# Reading a minibinder's interface with RecX

The target is regulatory protein RecX from a Marinimicrobia bacterium.

Target sequence: MKIKIKLKLKIQSIEPQKRRKNRFTITFESGDVFGISEDVLLSIPLSIGQTIDPNEFEKIQFLESSIGIKNQVLILLSYRQRSRAELTRRLKLKGHPLAMIISILDELESKGFINDTDFAKMFATHLVENKKIGRVAVQSEFYPHQIPEPVLDSILDDLYEKHPPIELVKTIISKKMTTREKSQKEKLRMINFLKRKGFVWEDMESEIQGIEWDG

Starting binder sequence: MEELVKEVKRIYDDIKKSGIASPRSRKLINKARLAVEDGDERAVRVLLPKLKKQLAEDEEAANQ

Folding the sequences together gives this model.
């Protein structure tokens, strides 16, 4: 909220916060307080006794908000790559204005910290190589990330050329049939399980039909 | 500043090669890389010692 007759603010103290590292509290002679990150203080040095007019304070508030969003994105990225859509959703949940989210993510994307194609390659590789799931299920996993269909299709074409779905299914069936009887009931259970993992009949037909069920 | 940029790049390349870096180290190197992009030499000088300390701790933990 903007105070329409707000006068200049004189800094009374700048003190580190006890519980949050790298954050400070500015106390003005008016009694007003403002939380500020070390990052902003490094960019705009402030001193006790300094007077800040309303326009300067607005710039400081905007920079603090902007750096705060950037820091939250960098924390999220410290664990793994993330899609722009995922970052947008998580920042919205934290209560940030959409216009600021878009502006910050545009900046970080232009600087190479966000790349949906790189994310898609990493995530699809994990799903295919580690989770051994079929194309249909991979496509479902990608829905919330809003990756353009041609980009995802190209990535999946390359992955399934290297890891043919038939060979993934063969590995899965070989493992699961070690402990299962070859009844018609288990045949249907295997087919349904493979469908849930994202495989189509063409991926499993030869392996399923090559087993002597009821035998 | 040129030496600081080289050092940040060297550390980033080392992390990519070794794969040994905690989330805290990955956050710090990303903050340093962003500071380099912004031309913020003071931020880089503050971040580099923190990053090196955290990477040493990460390497020690990985060897245990």
């Amino acid at each position: 909220m903007k105070i329409k007759i707000k006068l200049k603010l004189k800094i009374q103290s700048i003190e580190p916060q006890k519980r949050r590292k790298n954050r400070f509290t500015i106390t003005f002679e008016s009694g007003d307080v403002f939380g500020i990150s070390e990052d902003v203080l490094l960019s705009i040095p402030l001193s006790i006794g300094q007077t800040i007019d309303p326009n300067e304070f607005e710039k400081i508030q905007f920079l603090e908000s902007s750096i705060g969003i950037k820091n939250q994105v960098l924390i999220l990225l410290s664990y793994r790559q993330r899609s722009r859509a995922e970052l947008t959703r998580r920042l919205k949940l934290k209560g940030h204005p959409l216009a600021m989210i878009i502006s910050i993510l545009d900046e970080l994307e232009s600087k190479g910290f966000i790349n949906d194609t790189d994310f898609a390659k990493m995530f699809a590789t994990h799903l295919v190589e580690n989770k051994k799931i079929g194309r249909v299920a991979v496509q479902s996993e990608f829905y919330p990330h809003q990756i353009p269909e041609p980009v995802l299709d190209s990535i999946l074409d390359d992955l399934y050329e290297k890891h043919p779905p038939i060979e993934l299914v063969k590995t899965i069936i070989s493992k699961k049939m070690t402990t299962r009887e070859k009844s018609q009931k288990e045949k249907l259970r295997m087919i349904n399980f493979l469908k849930r993992k994202g495989f189509v009949w063409e991926d499993m037909e030869s392996e399923i039909q090559g087993i002597e069920w009821d035998g | 500043m040129e030496e600081l940029v080289k050092e940040v790049k060297r550390i980033y390349d080392d992390i990519k090669k070794s794969g040994i870096a905690s989330p805290r180290s990955r956050k710090l190197i990303n903050k340093a890389r962003l500071a380099v992009e912004d031309g913020d030499e003071r931020a880089v000088r503050v971040l580099l010692p923190k990053l090196k300390k955290q990477l040493a701790e990460d390497e020690e933990a990985a060897n245990q």

All structures and effects on binding described here are computed predictions, not measurements.

## Helices 2 and 3 of the binder

Problem: What does Pro23Arg, in the binder's helix 2, do to predicted affinity?

Solution: The variant ranks about level with the starting design. Proline rests against the target's Tyr79, and arginine keeps that contact, perhaps because its carbon-rich stem can stand in for the proline ring. The starting design remains the best design so far.

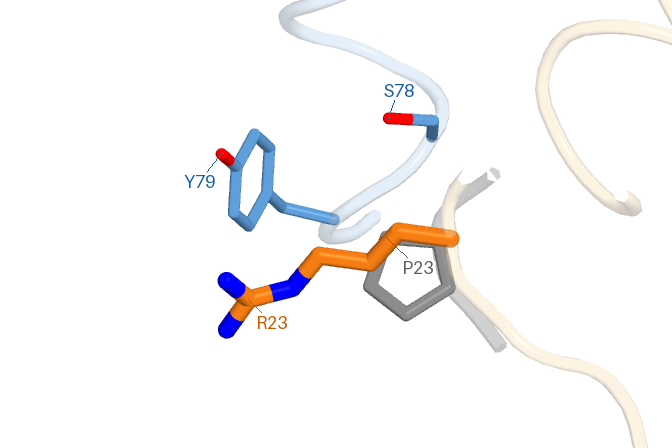
Pro23Arg near target Ser78 and Tyr79, with the old side chain gray, the new one orange and target residues blue. Throughout, dashed lines are the polar contacts of just the one model drawn; only those that persist from model to model count as bonds in the text.

Problem: How does Lys50Gln, which removes a positive charge from helix 3, fare?

Solution: It is expected to reduce affinity. Lysine forms a salt bridge with the target's Glu38, which neutral glutamine cannot do. Losing this attraction is a likely cause, although the variant cannot be placed reliably on the target. Lys50 stays.

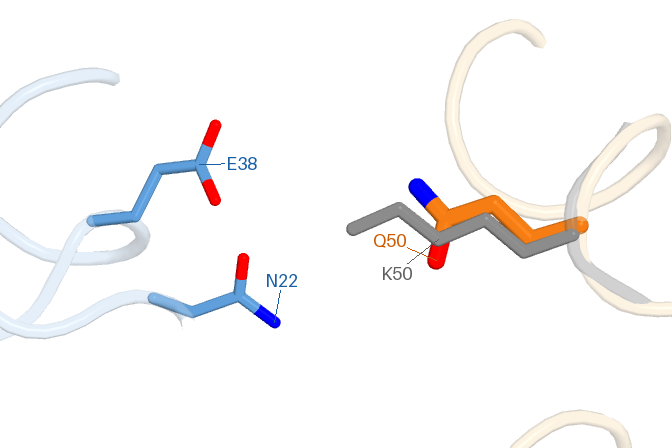
Lys50Gln beside target Asn22 and Glu38.

Problem: What follows when Leu34Ala shortens a nonpolar side chain on helix 2?

Solution: The design ranks worse, so leucine is kept. Leu34 nestles against the target's Leu108 and Phe113. The variant's binding geometry is uncertain, but alanine's methyl group is probably too short to cover this hydrophobic patch.

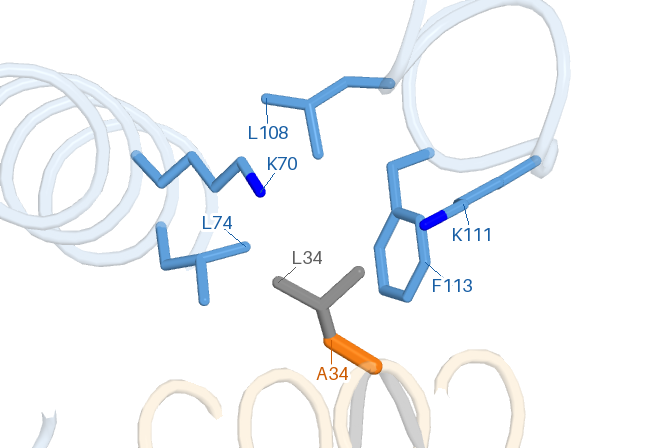
Leu34Ala overlaid on the earlier pose, with target Lys70, Leu74, Leu108, Lys111 and Phe113.

Problem: Arg33Tyr puts an aromatic ring at the neighboring binder position. How does it rank?

Solution: It ranks worse than the starting design. Arg33 lies against the target's Phe113. Tyrosine could in principle stack with that ring, but the prediction offers no dependable arrangement in which it does.

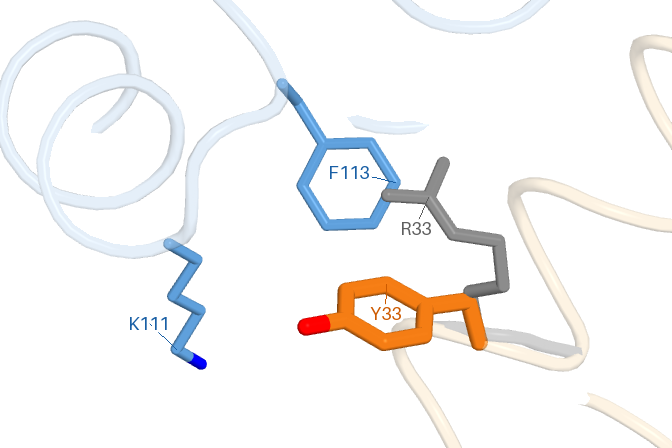
Arg33Tyr overlaid on the earlier pose, with target Lys111 and Phe113.

Problem: What about Arg33Leu, a compact, nonpolar replacement?

Solution: Predicted affinity falls. Leucine often suits a phenylalanine neighbor, yet it lacks the reach and charge that arginine brings alongside the target's Phe113. Either might matter, and the new contacts are unresolved.

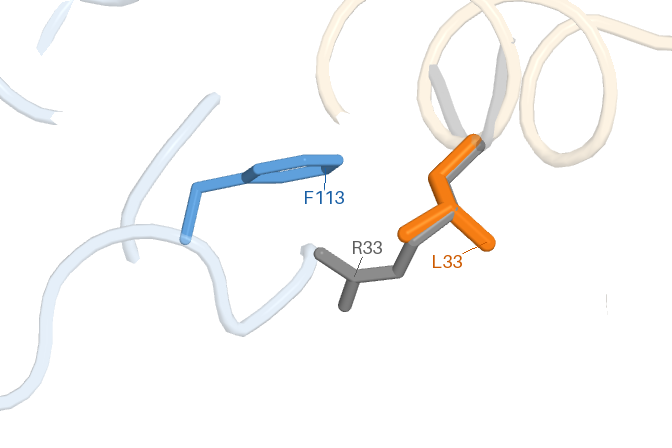
Arg33Leu overlaid on the earlier pose, with target Phe113.

Problem: How does the binder respond to the charge reversal Arg33Asp?

Solution: This mutation is expected to reduce affinity, and Arg33 stays. No trustworthy complex emerges. A short, negative side chain is plausibly a poor substitute for arginine beside the electron-rich ring of the target's Phe113.

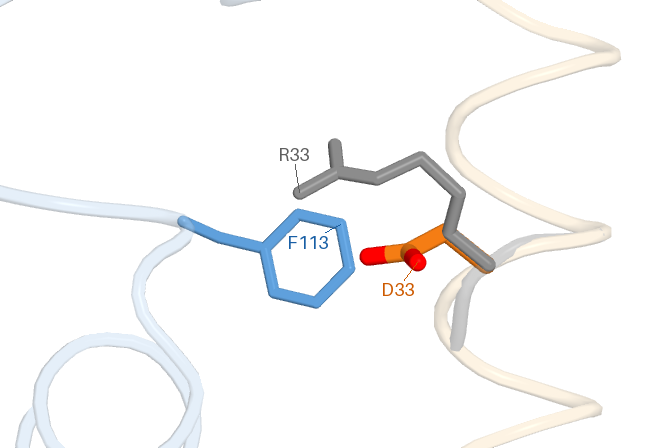
Arg33Asp overlaid on the earlier pose, with target Phe113.

Problem: On helix 3, Arg42Met trades a charged side chain for a flexible, nonpolar one. What is the result?

Solution: The variant ranks worse and is set aside. The binder's Arg42 only grazes the target's Leu42, and methionine's placement is uncertain, so the contacts do not explain the drop.

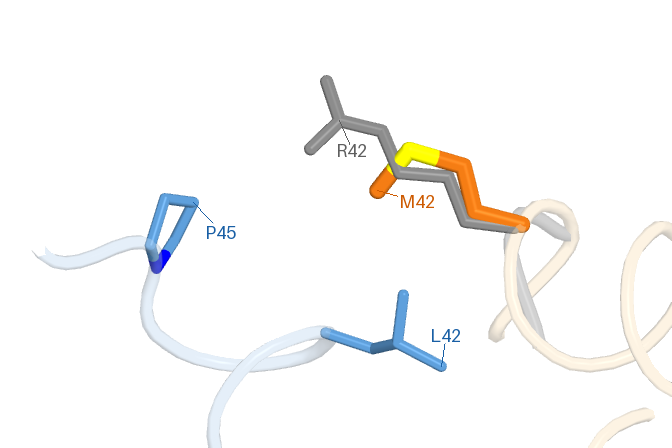
Arg42Met overlaid on the earlier pose, with target Leu42 and Pro45.

Problem: Back on helix 2, how does Arg33Phe, a ring without tyrosine's hydroxyl, compare with the best design so far?

Solution: It ranks worse. Arginine's contact with the target's Phe113 has no reliably modelled replacement. Since phenylalanine and tyrosine both fall short, the hydroxyl alone is unlikely to account for the tyrosine result.

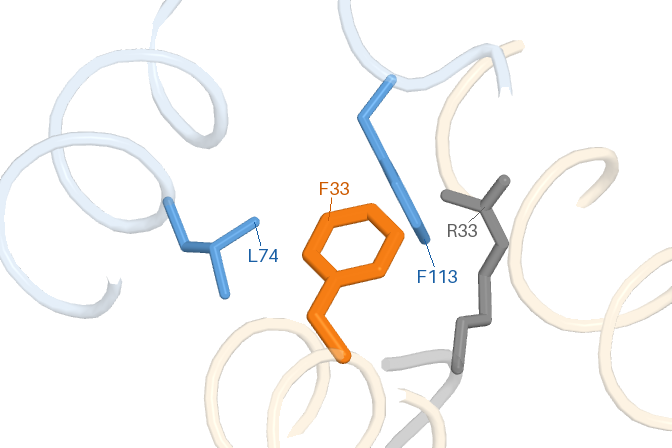
Arg33Phe near target Leu74 and Phe113.

Problem: What is the effect of Arg26Gln, toward the start of helix 2?

Solution: Lower affinity is predicted, so Arg26 is retained. Arginine leans against the target's Ser78. Glutamine is shorter and uncharged and may fail to maintain that contact, though the modelled complex is too uncertain to tell.

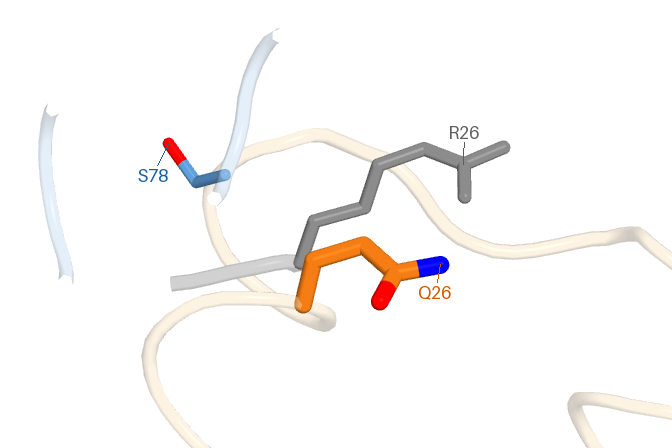
Arg26Gln beside target Ser78.

Problem: Arg42Trp places a bulky ring on helix 3. Where does this variant rank?

Solution: It ranks worse than the starting design. Tryptophan offers a broad surface, but nothing dependable shows it extending arginine's faint contact with the target's Leu42. Together with the methionine result, this suggests that added hydrophobicity does not help here.

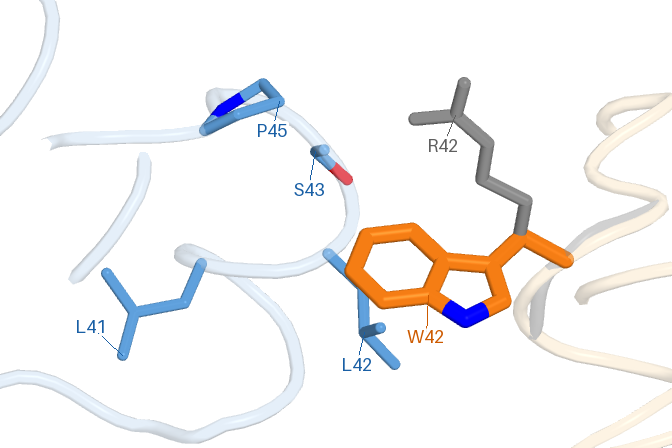
Arg42Trp overlaid on the earlier pose, with target Leu41, Leu42, Ser43 and Pro45.

Problem: What happens when Pro23Glu adds a negative charge to helix 2?

Solution: The mutation is expected to reduce affinity in this design and is not kept. Proline touches the target's Tyr79, whereas glutamate's contacts cannot be assigned. Arginine is tolerated here, so losing the proline ring seems an insufficient explanation.

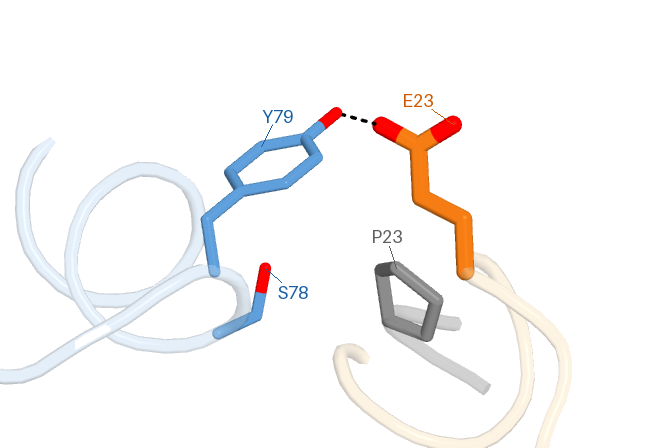
Pro23Glu near target Ser78 and Tyr79.

Problem: How does Arg33Trp, with the largest aromatic side chain, fare on helix 2?

Solution: The variant ranks worse, leaving the starting design in place. Whether tryptophan takes over arginine's contact with the target's Phe113 is unclear. Every replacement tried here removes a long, positive side chain, so a cation–π attraction or the binder's overall charge may contribute.

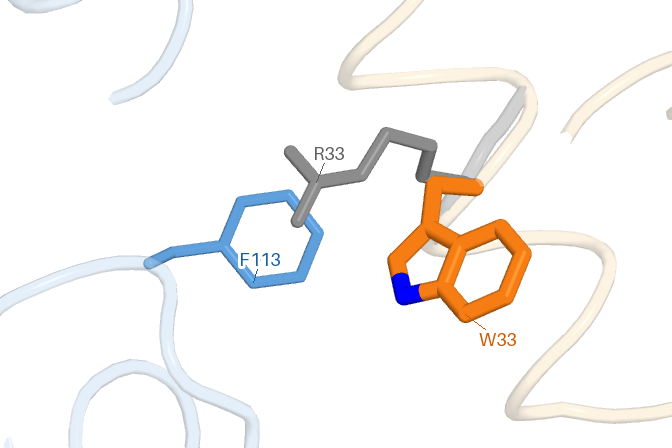
Arg33Trp overlaid on the earlier pose, with target Phe113.

## The binder's connecting loop and the end of helix 2

Problem: Asp40Asn turns a carboxylate into an amide in the loop between helices 2 and 3. What does that do?

Solution: It is expected to enhance affinity greatly, and the variant becomes the best design so far. Aspartate scarcely reaches the target's Ser43, while asparagine hydrogen-bonds to Ser43 and to the backbone of the target's Leu42. Nearby, binder Arg42 gains a contact with target Pro45, and binder Ala43 with target Leu42.

Asparagine is about the size of aspartate, but it is neutral and can donate hydrogen bonds. That difference probably lets the loop and the start of helix 3 settle against the target.

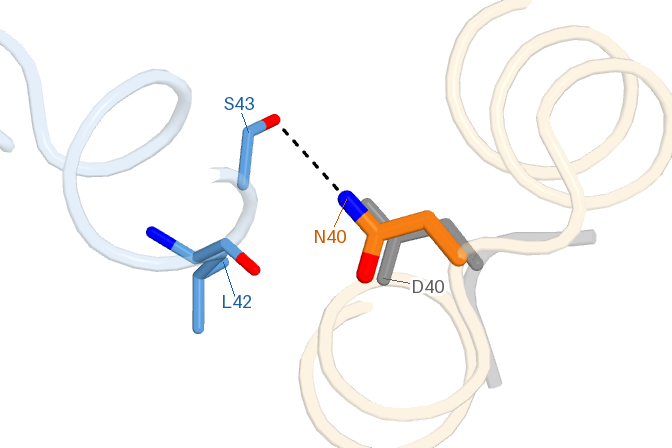
Asp40Asn beside target Leu42 and Ser43.

Problem: With Asn40 carried forward, what is the effect of Leu34Asp on helix 2?

Solution: This variant ranks far worse, and Leu34 stays. Leucine's contacts with the target's Leu108 and Phe113 give way to an ill-defined complex. Aspartate likely both removes nonpolar surface and brings a charge to a patch where shedding water is costly.

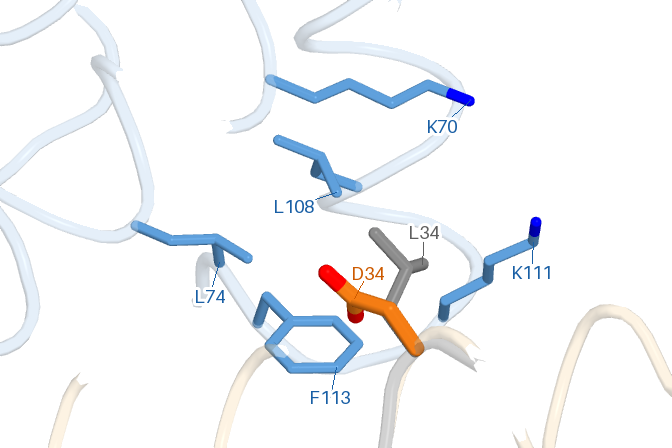
Leu34Asp overlaid on the earlier pose, with target Lys70, Leu74, Leu108, Lys111 and Phe113.

Problem: How does Asn40Glu, which gives the loop a longer, acidic side chain, compare?

Solution: Predicted affinity drops, so Asn40 is kept. Glutamate still hydrogen-bonds to the target's Ser43 and rests against it, but the bond to the target's Leu42 backbone disappears. Both acidic residues rank below asparagine, which points to a preference for a neutral hydrogen-bond donor.

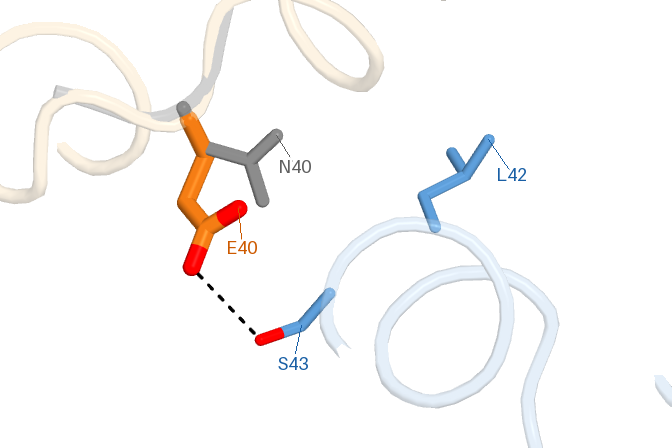
Asn40Glu beside target Leu42 and Ser43.

## The early turns of the binder's interface helices

Problem: What does Lys27Tyr, on helix 2, do to the design carrying Asn40?

Solution: The variant ranks better and is now the best design so far. Lysine contacts the target's Ile75, whereas tyrosine lies across Asn71, Leu74 and Ile75. Its flat ring probably covers this largely nonpolar stretch of target helix more fully than a slender, charged chain can.

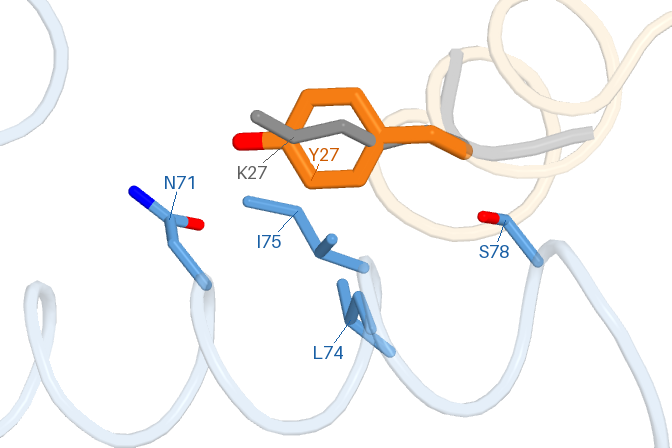
Lys27Tyr with target Asn71, Leu74, Ile75 and Ser78.

Problem: With Tyr27 and Asn40 both in the binder, how does Pro23Glu rank?

Solution: The ranking is essentially unchanged, and Pro23 stays. Proline now touches the target's Ser78 and Tyr79, as does glutamate, although binder Tyr27 loses its contact with target Asn71. The same mutation ranks worse in the starting design, so a better-anchored interface may absorb it more easily.

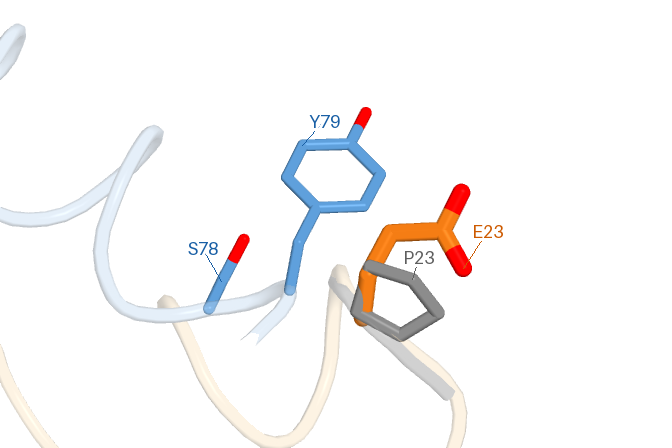
Pro23Glu alongside target Ser78 and Tyr79.

Problem: What comes of Arg42Gln, a polar but neutral substitution on helix 3?

Solution: Little change in affinity is expected, and the mutation is not carried forward. In this design the binder's Arg42 sits against the target's Leu42, which glutamine merely brushes, so that contact seems to contribute little. Methionine and tryptophan are tested only in the starting design, which prevents a direct comparison with glutamine.

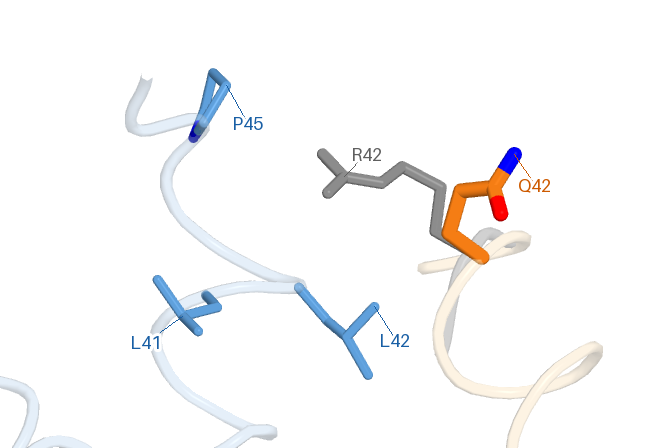
Arg42Gln with target Leu41, Leu42 and Pro45.

## The interface as a whole

The best design overall is Lys27Tyr + Asp40Asn, which ranks far better than the start.

Final binder sequence: MEELVKEVKRIYDDIKKSGIASPRSRYLINKARLAVEDGNERAVRVLLPKLKKQLAEDEEAANQ

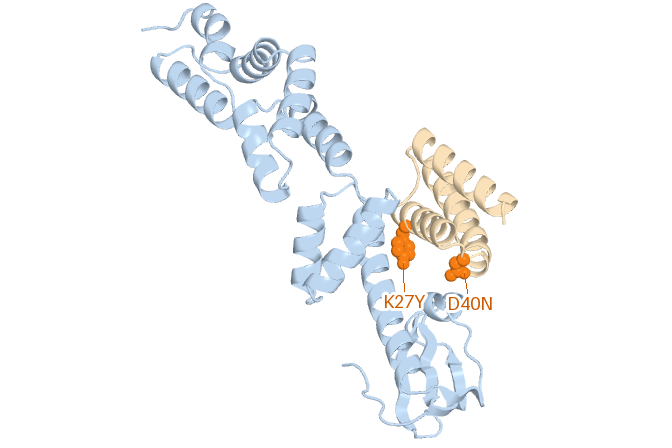
The final complex, with RecX pale blue, the binder pale orange and the side chains from Lys27Tyr + Asp40Asn as orange spheres.

The predictions favor a binder whose helix 2 covers the target's hydrophobic surface. That means an aromatic side chain at position 27 against target Leu74 and Ile75, leucine at 34 against target Leu108 and Phe113, and arginine at 33 beside the same Phe113. In the loop they favor a neutral amide at position 40. Its hydrogen bond to target Ser43 persists in the final model, although the backbone bond is no longer seen.

Around this core, the predictions favor keeping binder Arg26 against target Ser78 and binder Lys50 paired with target Glu38. Binder Lys31 and Asp38 also form modelled salt bridges, with target Asp39 and Lys111 respectively, but no variant tests them.

The changes to avoid in the binder are a small or acidic residue at 34, an acid at 40, an aromatic residue, leucine or aspartate at 33, and glutamine at 26 or 50. Positions 23 and 42 appear to accept polar substitutions once Tyr27 and Asn40 are present, while large hydrophobic residues at 42 are disfavored, at least in the starting design.